# Mutating a helical minibinder against a Prevotellaceae periplasmic heavy metal sensor

The target, a periplasmic heavy metal sensor from Prevotellaceae: MKKSLLTLLFAFAAISMVAHPPHKFDPEQFQAELEKFITAEVSLSQAESAAFFPVYRELRKKQRNIFKQIKHYKHVNPTDNKAAAEAIKQQDKLELEMKELLKDYHNKFMTLLPATTVFQILKAEDKFHRQLFKGKK

The starting binder, 78 residues long: SFREVLRAAARFIDDALALSETIPDSERPALLSLAWSAFLRFIEAVDANNDDDEDNDRLAQRLYNEFDWFLFDFAESQ

Modelled complex:
């Protein structure tokens, strides 16, 4: 990696390092806390939670895979017009796939739960993100 | 400004992804720790923002998702 890039990354994180950071990132713990928060916030039953969260985790995994592919094309440096045009087309196709994926999964969620409940889940997810900073324990 | 925070977050995610492809295994915990700290700082900045700008809100939501996607993927990969 280039020294200037590493310097830029450290400059961004230096503001964060002035304060004592919270516990290190644990993906299983983070996911469990998110699911617990959503369940409580929306008052999901045990049956509703059991039906919903496996599909929700499936969506998130598929999003991460598409995201990596999108970023792959951002790092490609094509040298001719045909290669550049193909890279642009692939990026646009992948961004469309990401939007279609989300639309498809929102429809799946509404086959499992009432639309009002799904809407509340989406709002609770946003709320969890905001409280993550405030909820340092 | 909040738009400057958004630009910095976007740059960080791009740089972290590029680095993740070539970083030695011994340095992976340091990158993960750095990305986690940047994510928490980003969330703090979003929570503190009082500007009502729909384009910035959409970009902030996208960047939140990209941080989340990076953190989970990087933590679970070898």
């Amino acid at each position: 990696m280039k020294k200037s890039l590493l310097t830029l990354l450290f400059a961004f994180a230096a503001i964060s390092m002035v304060a004592h950071p919270p516990h290190k990132f644990d993906p299983e713990q983070f996911q469990a806390e998110l699911e617990k928060f959503i369940t409580a916030e929306v008052s999901l039953s045990q049956a509703e939670s059991a039906a919903f969260f496996p599909v929700y985790r499936e969506l998130r995994k598929k999003q991460r895979n598409i995201f990596k592919q999108i970023k792959h094309y951002k790092h490609v440096n094509p040298t001719d017009n045909k290669a550049a045009a193909e890279a642009i087309k692939q990026q646009d196709k992948l961004e469309l796939e990401m939007k279609e994926l989300l639309k498809d999964y929102h429809n799946k969620f509404m086959t499992l739960l009432p639309a009002t409940t799904v809407f509340q889940i989406l709002k609770a997810e946003d709320k969890f993100h905001r409280q993550l900073f405030k909820g340092k324990k | 400004s909040f738009r400057e925070v958004l630009r910095a977050a976007a740059r960080f995610i791009d740089d972290a992804l590029a680095l993740s492809e070539t970083i030695p295994d011994s340095e992976r915990p340091a990158l993960l720790s750095l990305a986690w700290s940047a994510f928490l700082r980003f969330i703090e900045a979003v929570d503190a923002n009082n500007d009502d700008d729909e384009d910035n809100d959409r970009l902030a939501q996208r960047l939140y998702n990209e941080f989340d996607w990076f953190l989970f993927d990087f933590a679970e990969s070898q």

At the start, binder helix 3 lay across the target's Phe25, Pro27, Phe30 and Phe67, with its acidic residues meeting target Arg60, Arg64, Lys68 and Lys71. Helices 1 and 2 added contacts through binder residues such as Asp14 and Trp36. All structures were modelled, so read every effect on binding as a prediction rather than a measurement.

## The helix 3 face

The first trial was Ala75Phe, at a binder alanine that rested against target Phe25 and Pro27. The modelled interface deteriorated sharply, and the binder could not be placed reliably. A space that suited a methyl group probably had no room for a phenyl ring.

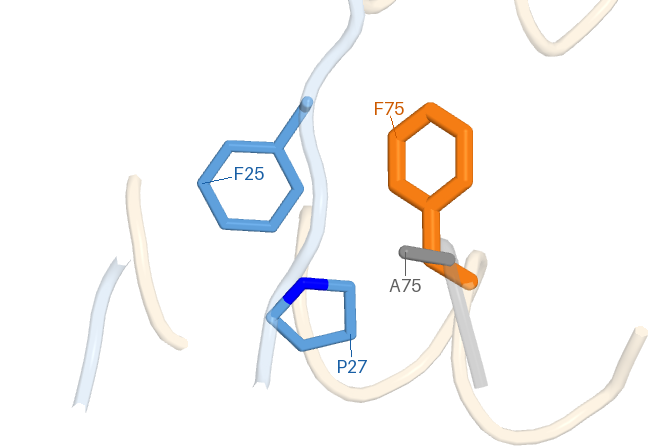
Ala75Phe, with the old side chain in gray, the new one in orange, and target Phe25 and Pro27 in blue. Each close-up shows one of several predicted models, with close polar atoms joined by dashes; the description keeps to bonds found in a majority of the models.

Next came Arg41Gln with Trp69Asp. Binder Arg41 only grazed target Ser16, whereas Trp69 lay against target Gln63, Arg64, Phe67 and Met98. By the model, this variant was far less likely to bind, and no dependable pose emerged. Losing the broad indole surface was the likelier cause, though neither mutation was tested alone.

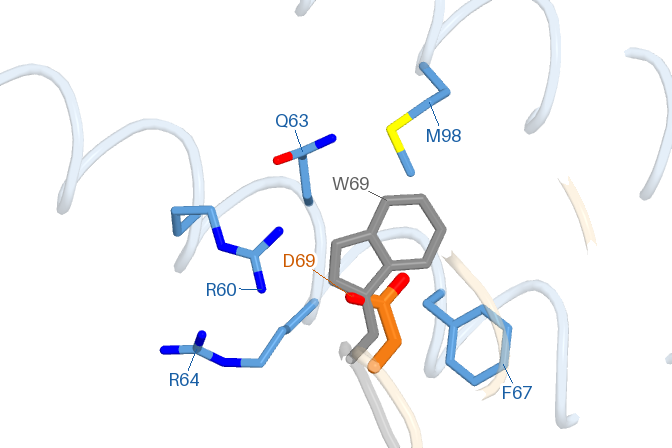
Trp69Asp with target Gln63, Arg64, Phe67 and Met98.

Tyr64Leu and Asn65His changed a tyrosine that touched target His129 and an asparagine with no steady partner. The modelled interface improved, and both mutations entered the parent sequence, the running best on which each trial was built. Leu64 and His65 both contacted His129, while binder Asp68 and Gln61 gained hydrogen bonds to target His129 and Arg130, respectively. Together, the mutations may have seated the helix better around the target histidine.

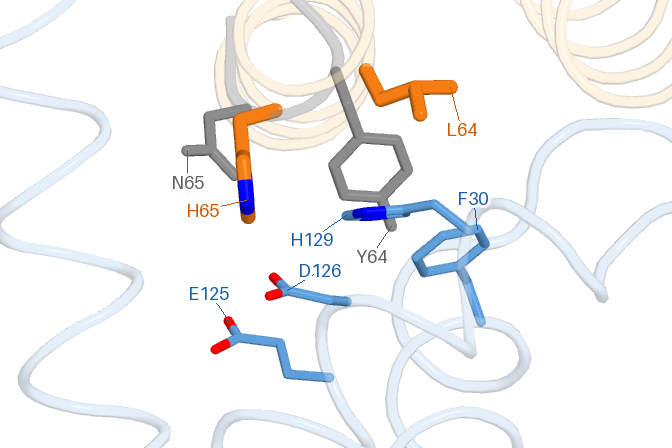
Tyr64Leu and Asn65His near target Asp126 and His129.

## The target's N-terminal segment and aromatic patches

Leu19Ile was paired with Pro24Val. The leucine touched target Leu5, and the loop proline had no lasting contact. The predicted likelihood of binding stayed about level, so the parent sequence was kept. Ile19 met target Ser4 and Leu8, and Val24 brushed Lys2, apparently trading one peripheral contact for others.

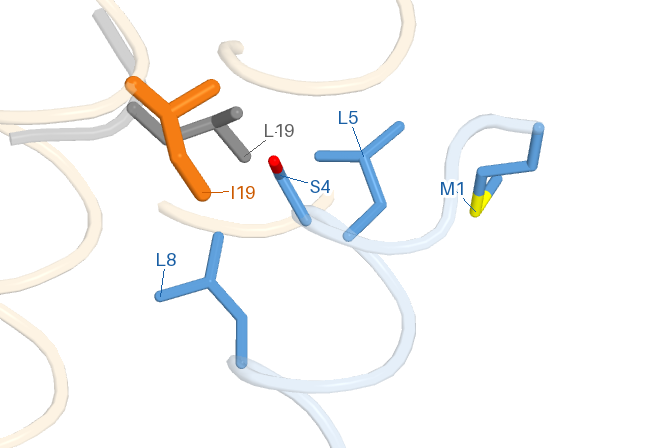
Leu19Ile beside target Ser4, Leu5 and Leu8.

In the trial of Arg41Phe and Leu71Arg, the original arginine lightly touched target Phe12 and Ser16, and the leucine sat on target Phe25. Binding became far less likely by the model, which found no convincing placement. Putting a charge where leucine had covered an aromatic ring was a plausible cause, but Phe41 could have contributed.

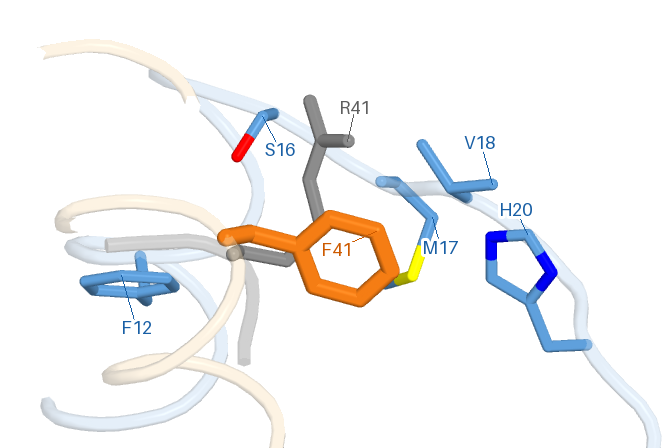
Arg41Phe, overlaid on the parent pose, near target Phe12, Ser16 and Met17.

Thr22Met changed a residue with no regular partner, while Trp69Asn removed the indole from target Gln63, Arg64, Phe67 and Met98. The modelled interface deteriorated greatly. Met22 found no steady contact either, and Asn69 retained only Arg64 and Phe67. As with aspartate, a small polar side chain seemed unable to replace tryptophan's coverage.

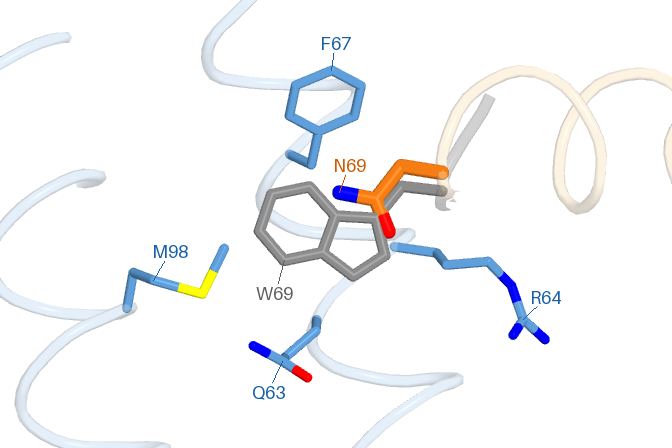
Trp69Asn among target Gln63, Arg64, Phe67 and Met98.

Phe72Val shrank a side chain that touched target Phe25, Pro27, Phe30, Gln31, Arg60 and Arg64. This variant was more likely to bind, by the model, and became the parent sequence. Valine kept Phe25, Phe30 and Arg64, and on binder helix 2, Leu32, Trp36 and Leu40 gained contacts with target Phe25, Lys136 and Pro22, respectively. The rigid ring may have held neighbouring surfaces apart despite its own wide reach.

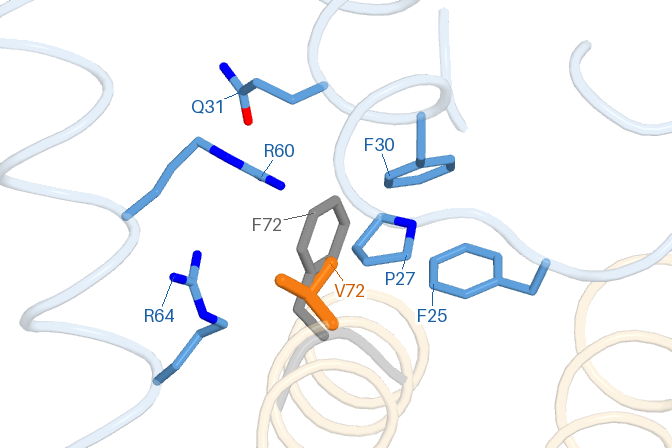
Phe72Val with target Phe25, Pro27, Phe30 and Arg64.

## Helix 1 and the His129 region

Ala8Ser and Leu19Ala altered residues touching target Phe12 and Met1, respectively. The modelled interface was about as good as before, and neither was retained. Ser8 still met Phe12 while Ala19 only skimmed Met1 and Leu5, suggesting that bulk at position 19 mattered little.

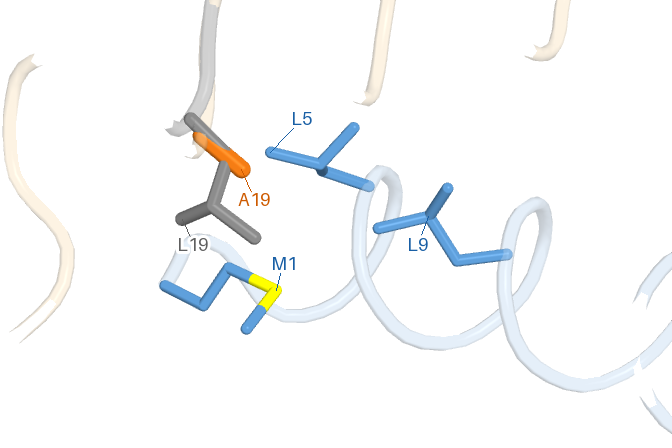
Leu19Ala near target Met1, Leu5 and Leu9.

Asp14Met replaced a residue that formed salt bridges with target Lys71 and Lys74 and a backbone hydrogen bond with His75. The model made this variant much less likely to bind and gave no trustworthy pose. Methionine cannot pair with lysine's charge, so this single mutation pointed to the aspartate as an electrostatic anchor.

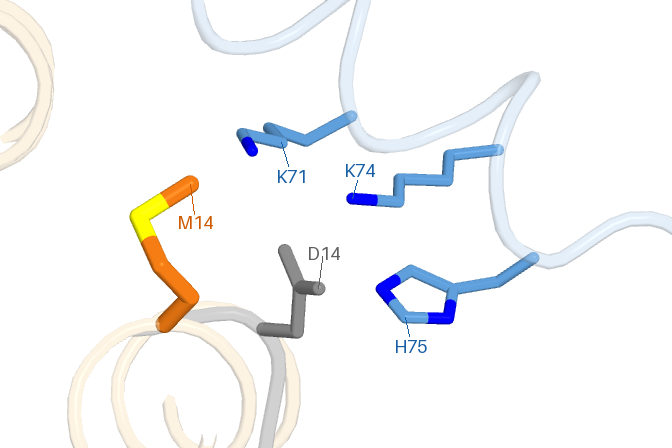
Asp14Met, overlaid on the parent pose, with target Lys71, Lys74 and His75.

Leu32Lys and Leu64Asp put charges in place of two leucines, the first on target Phe25 and the second on target His129 and Arg130. A large deterioration of the modelled interface followed, leaving the binder's position uncertain. Either mutation could have spoiled nonpolar packing, since burying a charge means stripping away its water.

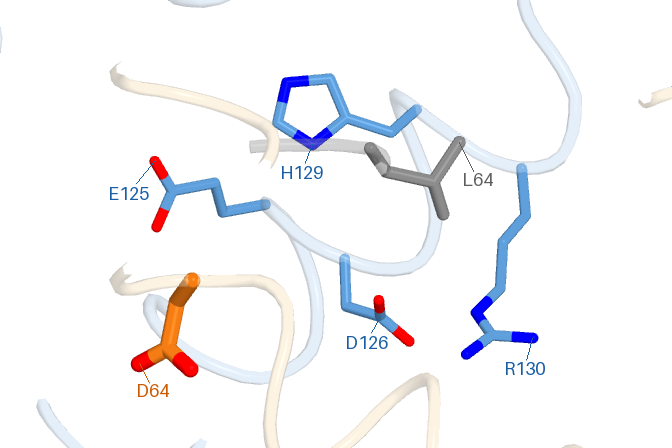
Leu64Asp, overlaid on the parent pose, near target Glu125, Asp126, His129 and Arg130.

Arg11Met came with Val72Met. The arginine just reached target Leu8, and the valine contacted target Phe25, Phe30 and Arg64. By the model, binding was about equally likely, and the parent sequence stood. Met11 had no steady partner, while Met72 kept valine's contacts and added Pro27. A flexible chain may have fitted where phenylalanine's ring was awkward.

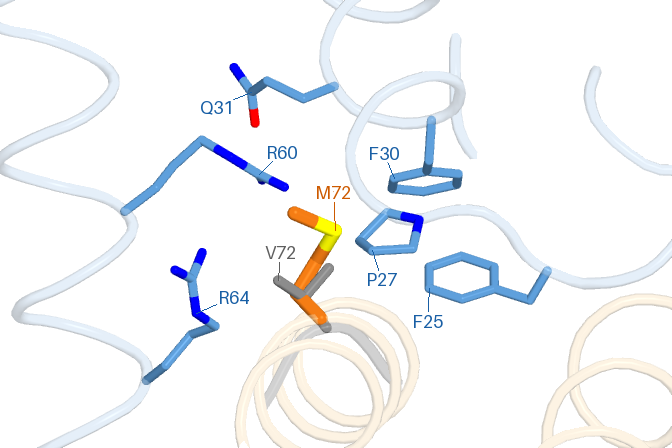
Val72Met beside target Phe25, Pro27, Phe30 and Arg64.

Another trial combined Leu19Val, at the contact with target Met1, and Asp47Asn, at a salt bridge to target Lys134. The modelled interface held roughly steady, and neither mutation was carried forward. Val19 touched target Leu5, and Asn47 hydrogen-bonded to the backbone of target Arg130. This salt bridge appeared more replaceable than those of binder Asp14.

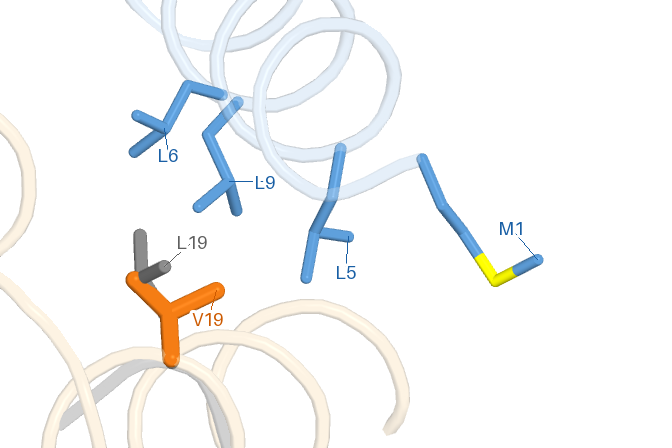
Leu19Val with target Met1, Leu5, Leu6 and Leu9.

## The acidic residues and C-terminal end of helix 3

Gln61Arg changed a contact with target Asp126. Its companion, Asp68Glu, lengthened an acid that touched target Phe30, paired with Arg60 and hydrogen-bonded to His129. The variant was less likely to bind, by the model. Arg61 only grazed Asp126, and Glu68 kept Phe30 and the salt bridge but lost His129. The extra methylene may have prevented the carboxylate from serving both polar partners.

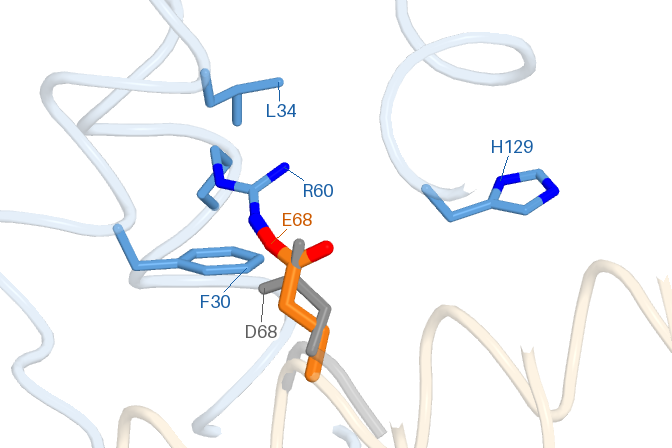
Asp68Glu with target Phe30, Arg60 and His129.

Phe42Ser and Ala75Pro replaced a phenylalanine without steady target contact and the alanine on target Phe25 and Pro27. The modelled interface deteriorated severely, with no reliable arrangement of the complex. Proline probably disturbed helix 3, and removing Phe42 may have weakened the binder's own core.

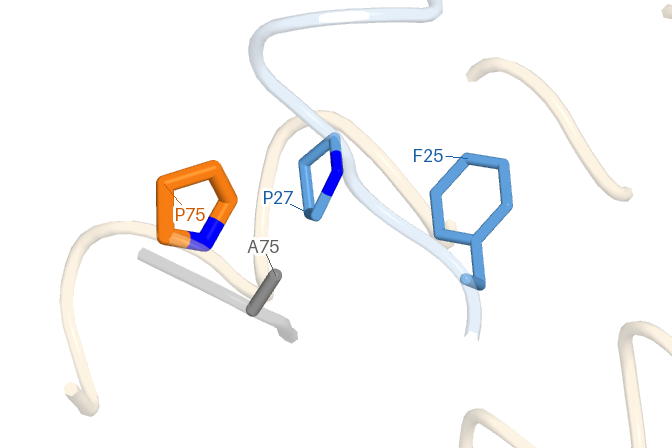
Ala75Pro beside target Phe25 and Pro27.

Arg41Lys was tried with Glu66Leu. The arginine touched target Ser16, while the glutamate lay on target Phe67 and formed a salt bridge with Lys71. Predicted binding became far less likely. Lys41 brushed Ser16 and Leu66 kept Phe67, but the pose shifted, and Lys71 lost its salt bridges to both binder positions 66 and 14. Removing the acid seemed a likelier cause than the conservative change at 41.

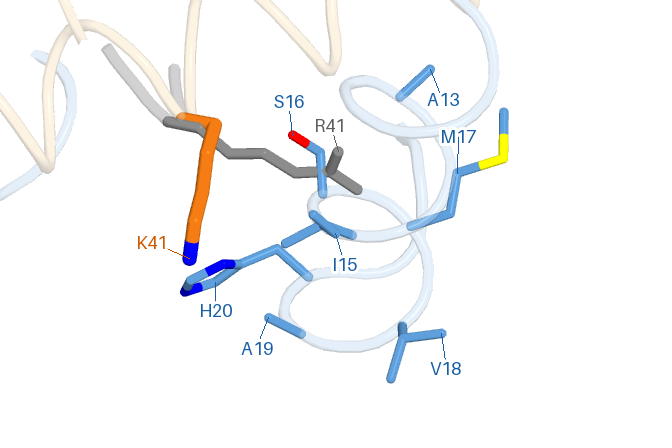
Arg41Lys near target Ala13, Ser16 and Met17.

Asp68Gln, made alone, neutralized the residue contacting target Phe30, Arg60 and His129. The modelled interface deteriorated. Glutamine still touched Phe30 but offered Arg60 only a hydrogen bond and lost His129. Both longer replacements had now lost that histidine, suggesting that aspartate's short reach mattered.

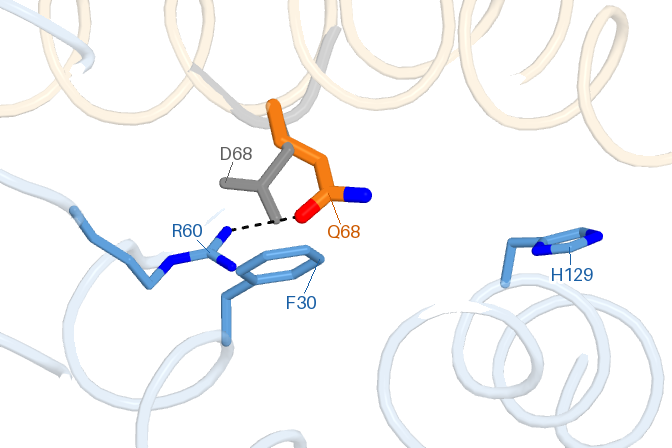
Asp68Gln among target Phe30, Arg60 and His129.

## The helix 2 face

Arg41Trp and Ile43Ser changed the arginine on target Ser16 and an isoleucine against target His129, Arg130, Leu132 and Phe133. The modelled interface improved, and both joined the parent sequence. Trp41 made no steady contact, whereas Ser43 hydrogen-bonded to the backbone of isoleucine's former partners and still touched Phe133. A small hydroxyl can satisfy exposed backbone groups near a helix end, which made serine the more plausible contributor, although no trial isolated it.

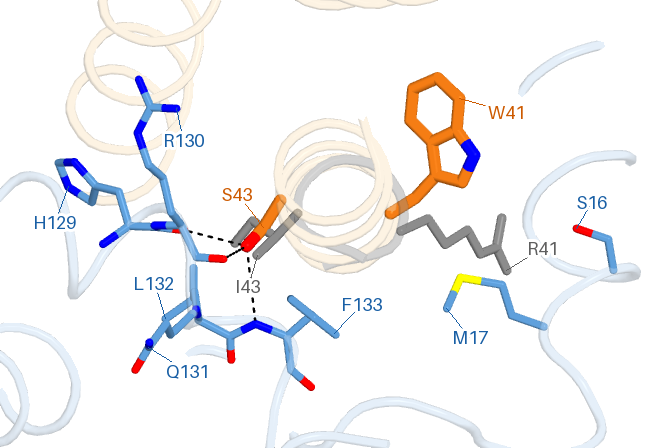
Ile43Ser and Arg41Trp with target Ser16, His129, Arg130, Leu132 and Phe133.

Ser37Phe and Glu44Val replaced a serine that skimmed target Met17 and Pro22 and a glutamate that touched target Phe133 and paired with Lys137. The model found binding about as likely as before, so the parent sequence remained. Phe37 lay against target Ala13, Met17 and Pro22, and Val44 kept Phe133. The added packing may have been offset by losing the salt bridge and some nearby contacts.

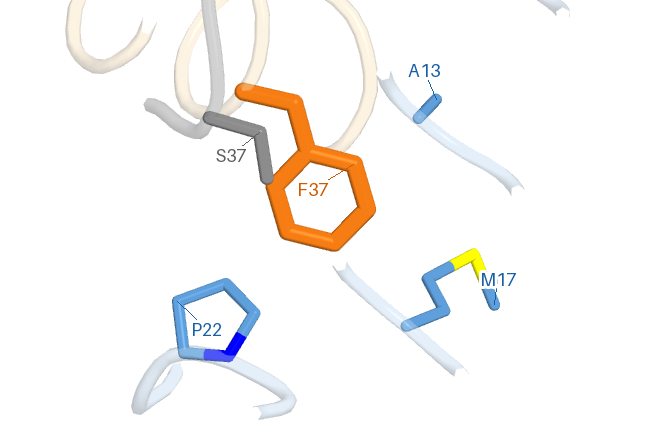
Ser37Phe beside target Ala13, Met17 and Pro22.

## The interface as a whole

The best design carried Tyr64Leu, Asn65His, Phe72Val, Arg41Trp and Ile43Ser and was, by the model, far more likely to bind than the start.

Its sequence: SFREVLRAAARFIDDALALSETIPDSERPALLSLAWSAFLWFSEAVDANNDDDEDNDRLAQRLLHEFDWFLVDFAESQ

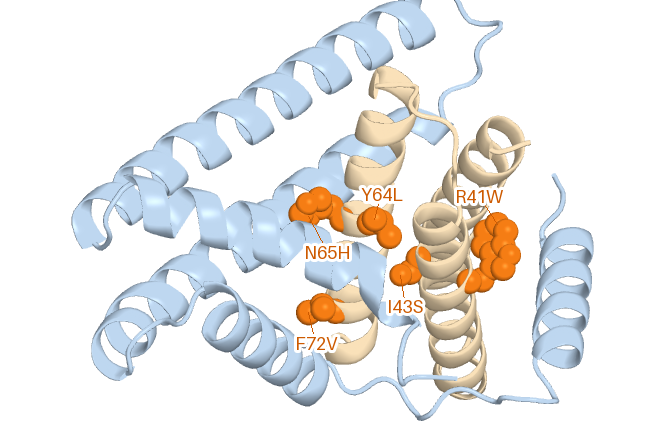
The final complex, with the target pale blue, the binder pale orange and side chains that differ from the start as orange spheres.

The predictions favored acids facing the target's basic residues: binder Asp14 and Glu66 at target Lys71, and the short Asp68 between target Arg60 and His129. Nonpolar positions needed matched sizes, with a broad tryptophan at 69, valine or methionine over phenylalanine at 72, and a small alanine at 75. Around target His129 to Phe133, they favored binder Leu64, His65 and a backbone-bonding Ser43, each supported by a paired mutation. Binder position 19 tolerated several aliphatic residues.

The predictions argued against removing those acids, lengthening residue 68, making 69 small and polar, or putting a bulky ring at 75. On the less direct evidence of paired mutations, they also disfavored proline at 75 and charges in place of the leucines at 32, 64 and 71.